Side-chain swaps in a minibinder for an AraC-type arabinose-binding domain

The starting design is a 68-residue minibinder that lies against its target with a short strand, two helices and a C-terminal tail. The target is a bacterial protein containing an AraC-type arabinose-binding/dimerisation domain.

Target sequence: MPVVQHINDETRPDGCTATAAGSFGVSTDAGRFDCHFHDYAEYWLIHQGKAKVMSEGQHYYVQPGDIVCTKAGDEHDVVEVYEDLEAFYLEEGGPPDARRGHLHLSEEKAAGHPVPALPVPDDFPQR

Starting binder: GNNHVELTPEQAQELIDRIVELAQQFLRDAEDADDEEYERRLEEYIDRLVELFEDFFRRHGRPGDHHP

Structure prediction before any mutation:
């Protein structure tokens, strides 16, 4: 399954059996995020903004209509924001012993980081 | 702020079915669209998606500090 699925790719993630839904955003004005993973799968439905995200050490540009798919154990992050980012999310249930919330590989990651606000890059995908 | 809702199986089915329906409608509507029509159809899809989630959160959600 791709980490980012564009709305025009004609497929949706198979087997989406959500157990939670919510929302989050990263502002271009002093936005913060923490590089983390979960014990369960999660999907971000981008509905506003433009950003660069990371999943499993790879970087992806995202914009409205994109879906970011992360598996249990996959580290993910928002590394740069170009326009105020807003997303809905869906989480799949994990095994009975799944821990909740953000899990971190280090105290530094748990503290979170500022997300640099930059102009939209020249190589940002045009639709 | 941020919203977070633990879903019952029935709530999950309703939400997922509606999201898929909106996405499929967009794909049909945008099928042979030029760039301008594609963007307009995408904006319509996004608007409906936002309405779907905002209505869902209003009916079932609470403001929370959970972060994905």
């Amino acid at each position: 399954m791709p980490v980012v699925q564009h709305i025009n790719d004609e497929t949706r993630p198979d087997g989406c059996t959500a157990t939670a839904a919510g929302s989050f955003g990263v502002s271009t004005d002093a936005g913060r995020f923490d590089c983390h993973f979960h014990d369960y799968a999660e999907y971000w439905l981008i509905h506003q903004g433009k950003a660069k995200v990371m999943s499993e050490g790879q970087h992806y540009y995202v914009q409205p209509g994109d879906i970011v798919c992360t598996k249990a154990g996959d580290e993910h992050d928002v590394v740069e924001v170009y326009e105020d980012l807003e997303a809905f999310y869906l989480e799949e249930g994990g095994p009975p012993d799944a821990r909740r919330g953000h899990l971190h590989l280090s105290e530094e990651k748990a503290a979170g980081h500022p997300v640099p606000a930059l102009p939209v890059p020249d190589d940002f995908p045009q639709r | 702020g941020n919203n977070h809702v633990e879903l019952t199986p029935e709530q999950a089915q309703e939400l997922i079915d509606r999201i898929v329906e909106l996405a499929q409608q967009f794909l049909r509507d945008a099928e042979d669209a030029d760039d301008e029509e594609y963007e307009r159809r995408l904006e319509e899809y996004i608007d409906r998606l936002v309405e779907l989630f905002e209505d869902f959160f209003r009916r079932h959600g609470r403001p929370g500090d959970h972060h994905p």

The binder's strand pairs with the target's strand from T19 to S23, and binder E6 forms a salt bridge with target R100. The first helix rests near target C16, A18 and L90, while the second covers target L45, H47, P64 and F88. The tail ends among target F24, H36, W44, Y89 and H102.

No affinity has been measured here, and every structure and outcome is a prediction. Each design makes a swap in the binder and is compared with the parent sequence, meaning the best one so far.

The first design carries L7V. In the loop after the binder's strand, L7 packs against target A18, T19, A20 and A21 and shares a backbone hydrogen bond with T19. The binder with L7V is predicted to be a much weaker hit than the parent sequence. Valine keeps the hydrogen bond and the packing on T19 and A20, but loses A18 and A21. It is probably too short to cover this shallow, alanine-rich surface.

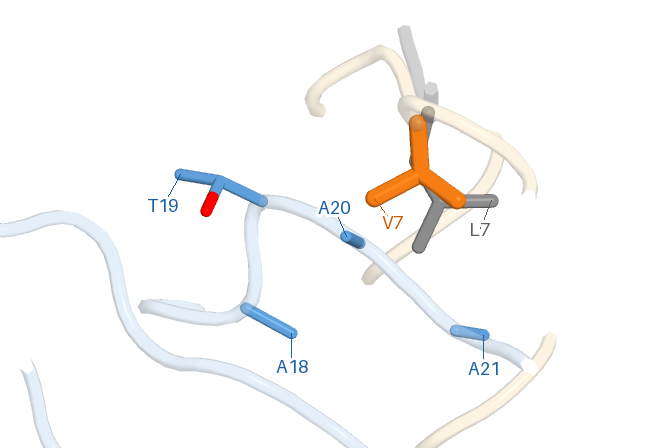
L7V beside target A18 to A21, with the old side chain in gray, the new one in orange and target residues in blue. Dashes in these pictures mark polar contacts in a single prediction; a bond that most other predictions lack is treated as absent in the text.

H67P changes the tail, where H67 lies against target F24, F33 and H102 and hydrogen-bonds to H102 through its backbone. With this swap, the binder ends up binding about as well as before in the prediction, and the parent sequence stays. Proline keeps both interactions with H102 but leaves the phenylalanines. Binder N2 also loses target F24, and binder F53 loses target L90. The backbone bond may matter more here than the histidine ring.

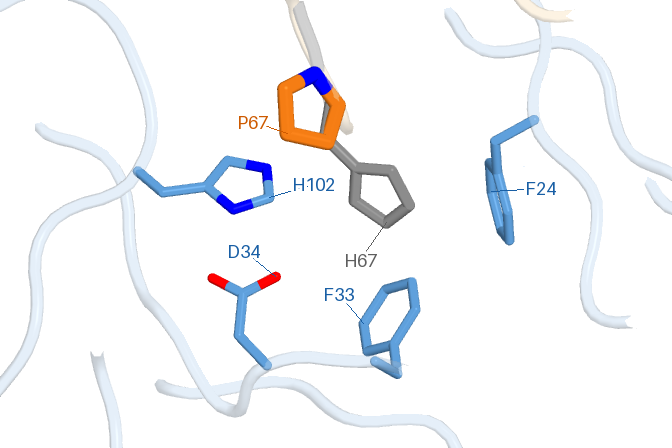
H67P with target F24, F33, D34 and H102.

L49G falls in the second helix, where L49 packs on target L45. This binder is predicted to bind far more weakly than the parent sequence. No reliable bound arrangement emerges. Glycine removes a hydrophobic side chain and makes a helix more flexible, and either effect could be responsible.

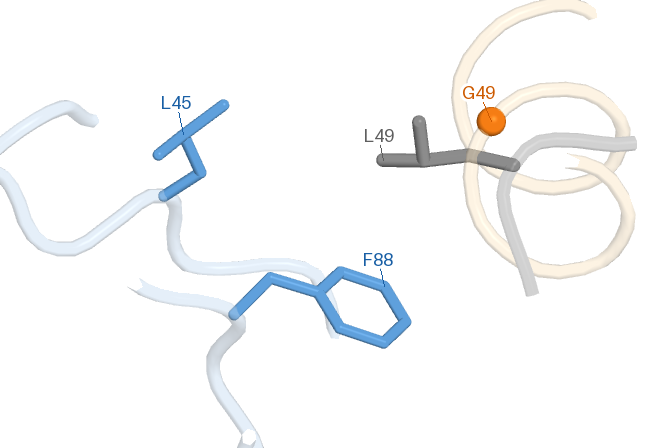
L49G with target L45 and F88.

L49M replaces the same leucine and its contact with target L45. The variant shows a loss of predicted affinity. Methionine only grazes target L45 and F88, although binder E39 gains a contact with target R127. A flexible, unbranched chain seems to fill this space less snugly than leucine, even though it is hydrophobic.

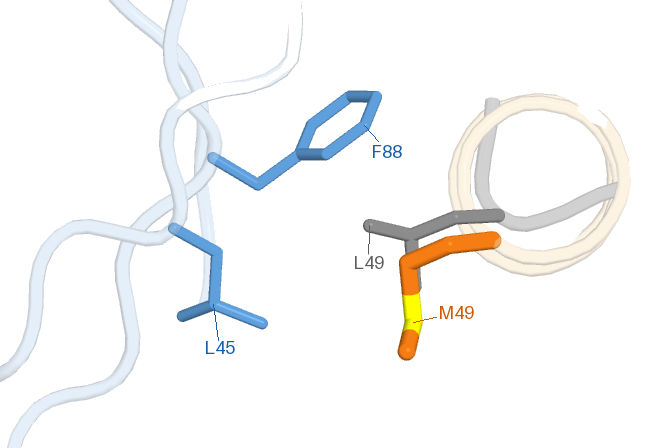
L49M with target L45 and F88.

A23I lies in the first helix, where A23 only brushes target I7. Relative to the parent sequence, the swap makes the modelled interaction stronger, and it is carried forward. The isoleucine itself makes just a glancing contact with target I67. Elsewhere, binder I19 now packs on target L90, while binder F57 loses target A21. The benefit may be indirect, with the larger hydrophobic side chain adjusting how the helix settles.

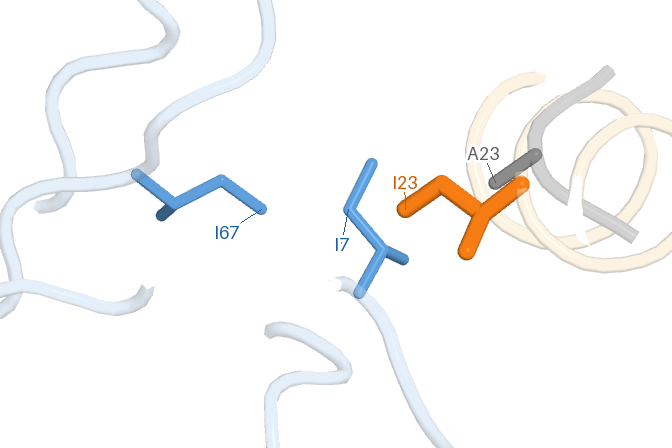
A23I with target I7 and I67.

F57I alters the second helix, where F57 covers target G22, S23 and F88. The binder with F57I is a far weaker predicted hit than the parent sequence, which now includes A23I. It has no dependable placement on the target. A flat ring can lie over the backbone exposed at a glycine and meet a neighboring aromatic, which the shorter isoleucine probably cannot do.

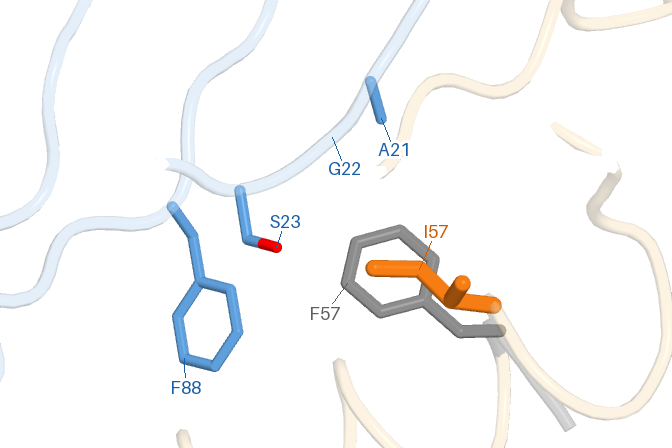
F57I with target A21, G22, S23 and F88.

L27P acts on a first-helix leucine that is only lightly in touch with target H6. Here the binder ends up binding worse in the prediction. Proline makes no consistent target contact. Binder L15 gains target L90, and binder F53 loses target L45. Since proline cannot donate a helical backbone hydrogen bond, a distorted helix is a likelier cause than the loss of so faint a contact.

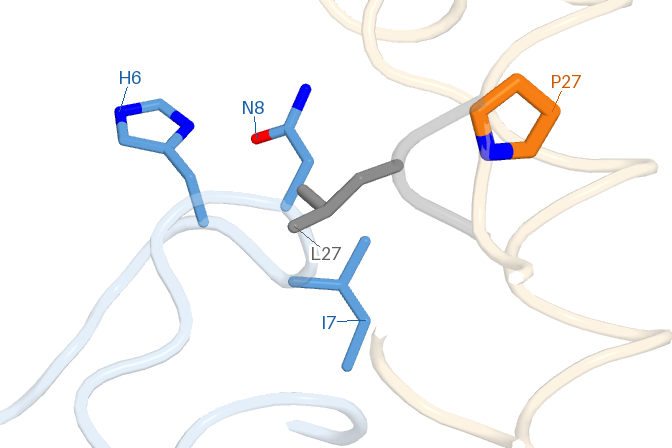
L27P with target H6, I7 and N8.

L49H returns to L49, which in the current parent sequence packs on both target L45 and F88. This binder is expected to bind much more weakly. Histidine touches target H47 and F88 but leaves L45, and binder I19 loses target L90 amid other shifts. A polar ring probably suits this hydrophobic patch poorly. Together with glycine and methionine, it suggests that the site wants both the nonpolar character and the shape of leucine.

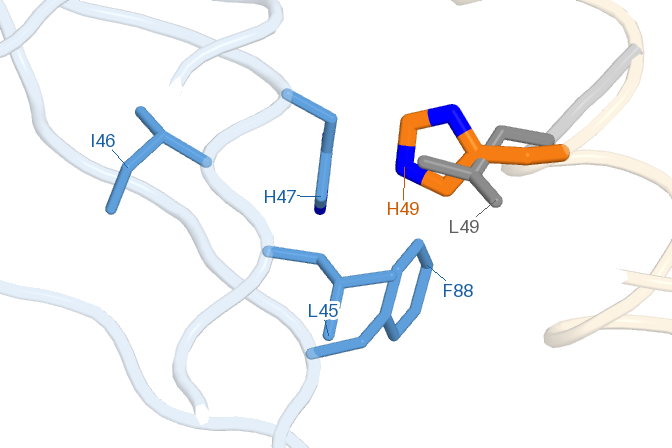
L49H with target L45, I46, H47 and F88.

L42V shortens a second-helix residue that rests against target R127. The variant brings a large loss of predicted affinity. Valine still packs on R127, so the local contact does little to explain the result, but binder F53 loses target L45. Valine branches at its β-carbon, close to the backbone, and this may disturb the helix or its seating.

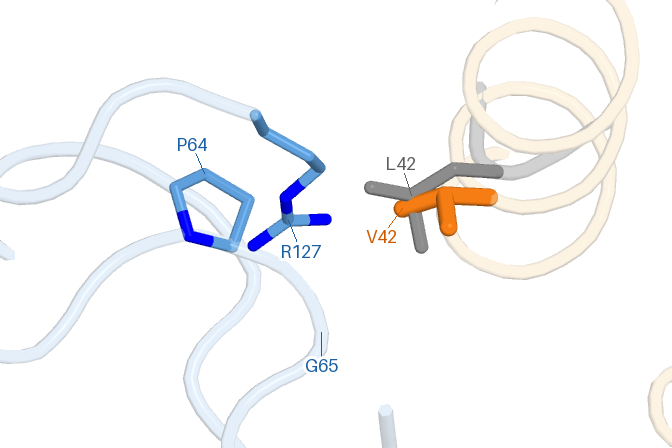
L42V with target P64, G65 and R127.

L7E puts an acid in place of the leucine spanning target A18 to A21. Relative to the parent sequence, it makes the computed interaction far weaker. The complex cannot be modelled with confidence. A carboxylate pressed against these small, mostly nonpolar residues would probably give up water without finding a compensating charge.

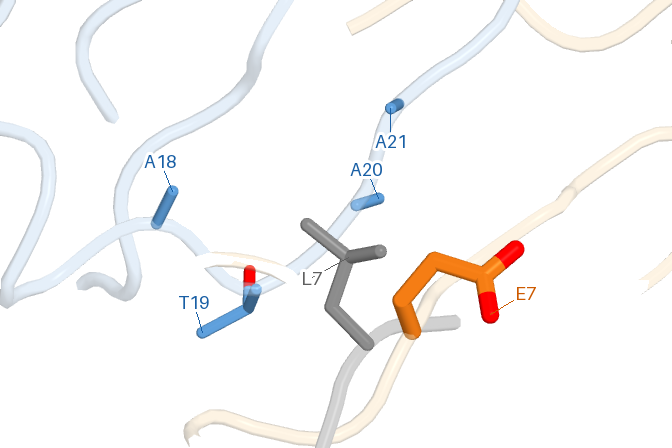
L7E laid onto the earlier design's pose, with target A18 to A21.

H4I changes the binder's strand, where H4 both packs against target Y89 and hydrogen-bonds to it. The binder with H4I is predicted to be a much weaker hit. No convincing bound pose is found. Isoleucine generally suits strands, but its side chain has neither a flat ring nor a hydrogen-bonding group, so the likely cost is the specific pairing with the tyrosine.

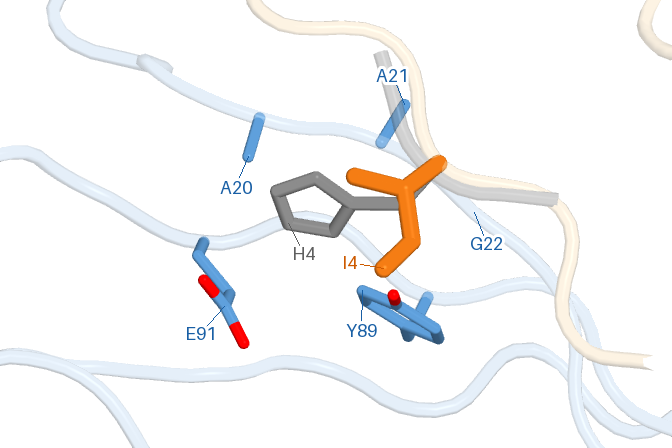
H4I with target A20, A21, G22, Y89 and E91.

I46M concerns the second-helix isoleucine that sits on target H47 and P64. As modelled, the binder ends up binding far worse. Methionine keeps both contacts and adds target G65, while binder F57 regains target A21 and binder I19 loses target L90. The longer chain may nudge the helices out of position, though the contacts alone do not account for so large a drop.

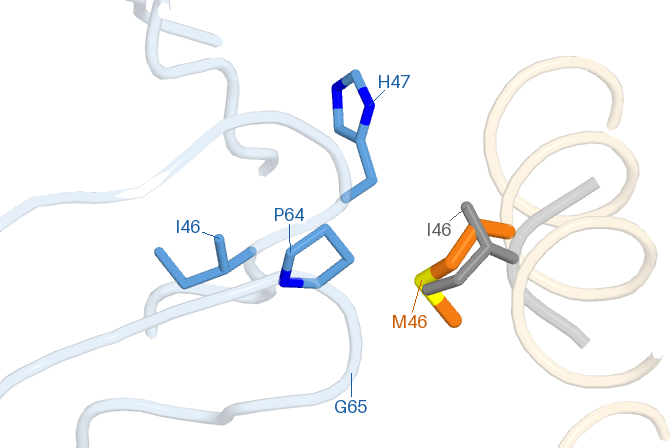
I46M with target I46, H47, P64 and G65.

F53W enlarges a second-helix ring that packs on target L45, F88 and L90. This binder is predicted to bind far more weakly than the parent sequence. Tryptophan keeps F88 and L90 and forms a hydrogen bond to the backbone of target G22, but it leaves L45. Binder F57 shifts off target S23 and F88 and onto A21. The bulkier ring appears to crowd its neighbor, at a cost the new hydrogen bond does not repay.

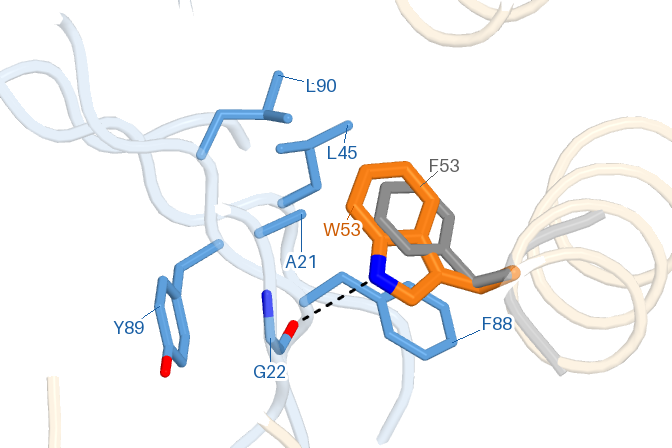
F53W with target A21, G22, L45, F88, Y89 and L90.

L42I exchanges the leucine on target R127 for its isomer. The variant shows a steep loss of predicted affinity. Isoleucine only skims target P64 and R127, and among other changes binder F53 again loses target L45. Isoleucine matches leucine in size but shares the β-branch of valine, so both swaps at this position point toward shape as the problem.

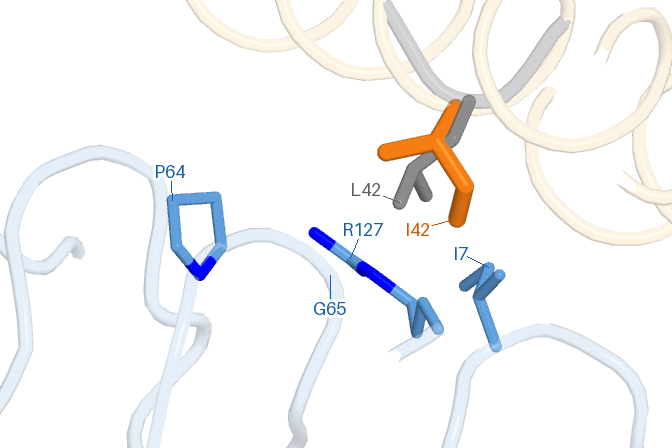
L42I with target I7, P64, G65 and R127.

Y45D replaces a second-helix tyrosine that has only slight contact with target G65. Relative to the parent sequence, the swap makes the predicted interaction much weaker. The binder has no well-defined position on the target, which that slight contact hardly explains. The ring may support the binder's own fold, and aspartate is both charged and a poor helix former.

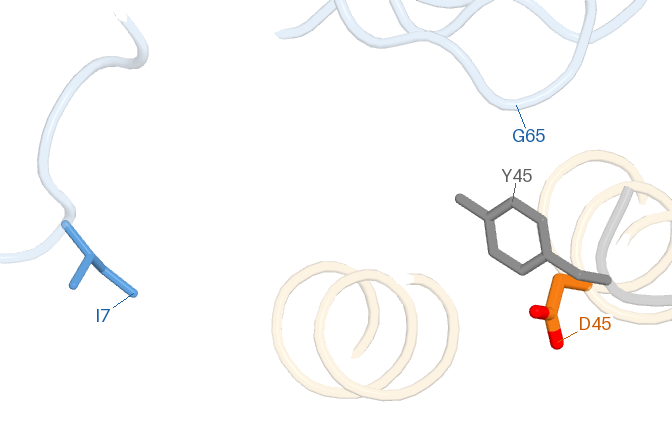
Y45D with target I7 and G65.

L7P again replaces the leucine that covers target A18 to A21 and bonds through its backbone to T19. The binder with L7P is a far weaker hit in the prediction. No trustworthy complex results. Proline lacks leucine's reach, has no amide hydrogen and restricts the backbone, so it probably compromises both the packing and the pairing with the target's strand.

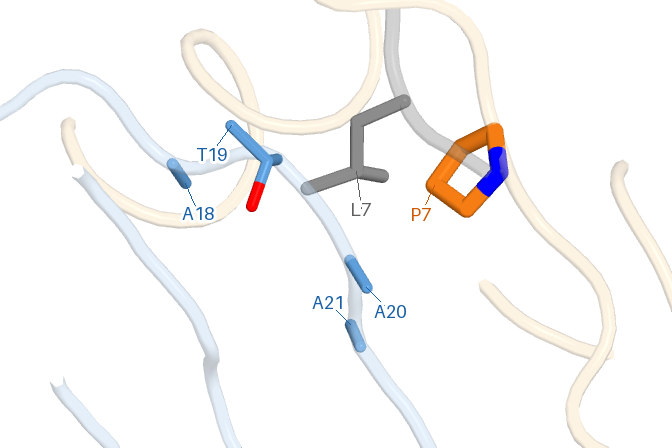
L7P with target A18 to A21.

L7F places an aromatic ring at the same site, over target A18 to A21. With this swap, the binder ends up with much worse predicted binding. Phenylalanine retains all of leucine's contacts, including the backbone bond to T19, although binder F53 loses target L45. The local contacts offer no explanation. Since smaller, charged and cyclic replacements also fare badly, the site probably needs a close fit that extra bulk upsets.

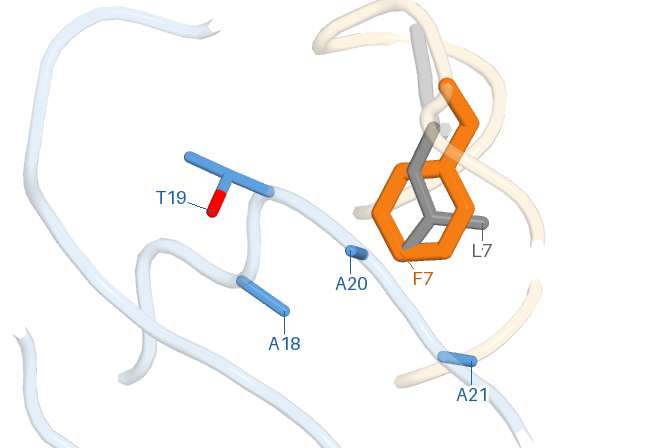
L7F with target A18 to A21.

V20Q lies in the first helix, where V20 packs on target R12. This binder is predicted to bind more strongly than the parent sequence, and the swap is kept. Glutamine packs against target D14 instead. Its longer, polar side chain plausibly suits this charged edge, and it favors helices more than valine does, although no new hydrogen bond is evident.

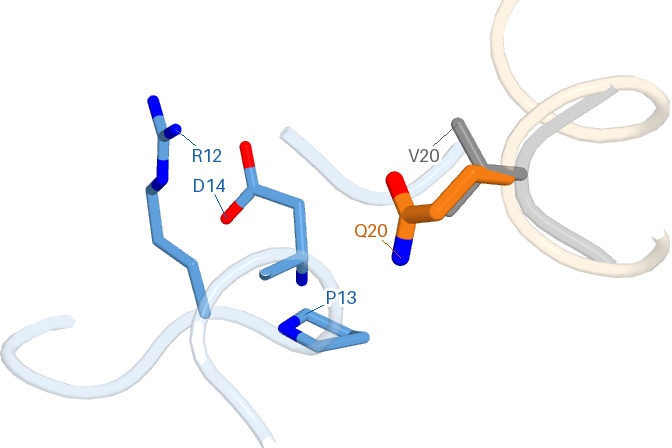
V20Q with target R12, P13 and D14.

The best design overall is A23I+V20Q, which is predicted to bind far better than the starting design.

Final binder: GNNHVELTPEQAQELIDRIQELIQQFLRDAEDADDEEYERRLEEYIDRLVELFEDFFRRHGRPGDHHP

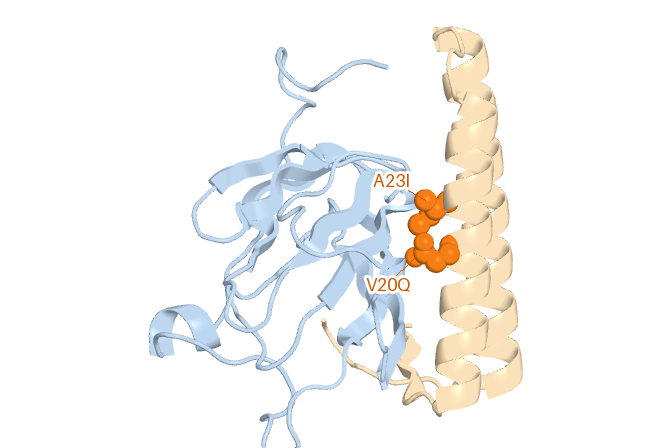
The final complex, with the target in pale blue, the binder in pale orange and the side chains changed from the start as orange spheres.

For this target, the predictions favor a binder strand paired along target T19 to S23, with histidine at binder position 4 to meet target Y89 and leucine at position 7 to cover target A18 to A21. On the second helix they favor binder L42 against target R127, I46 against H47 and P64, and L49, F53 and F57 around target F88, with Y45 retained beside them. The tail's backbone bonds to target H36 and H102 persist, and binder position 67 accepts either histidine or proline. The salt bridge from binder E6 to target R100 also persists, but no swap tests it.

The predicted gains lie on the first helix, with a larger hydrophobic residue at position 23 and a polar one at position 20, near target D14. The predictions argue against proline or glycine at the helical positions tried, charged or polar groups on the hydrophobic patches, and β-branching at position 42. They also discourage changes of size or shape at binder positions 7, 46, 49, 53 and 57, where even another hydrophobic residue is expected to weaken binding.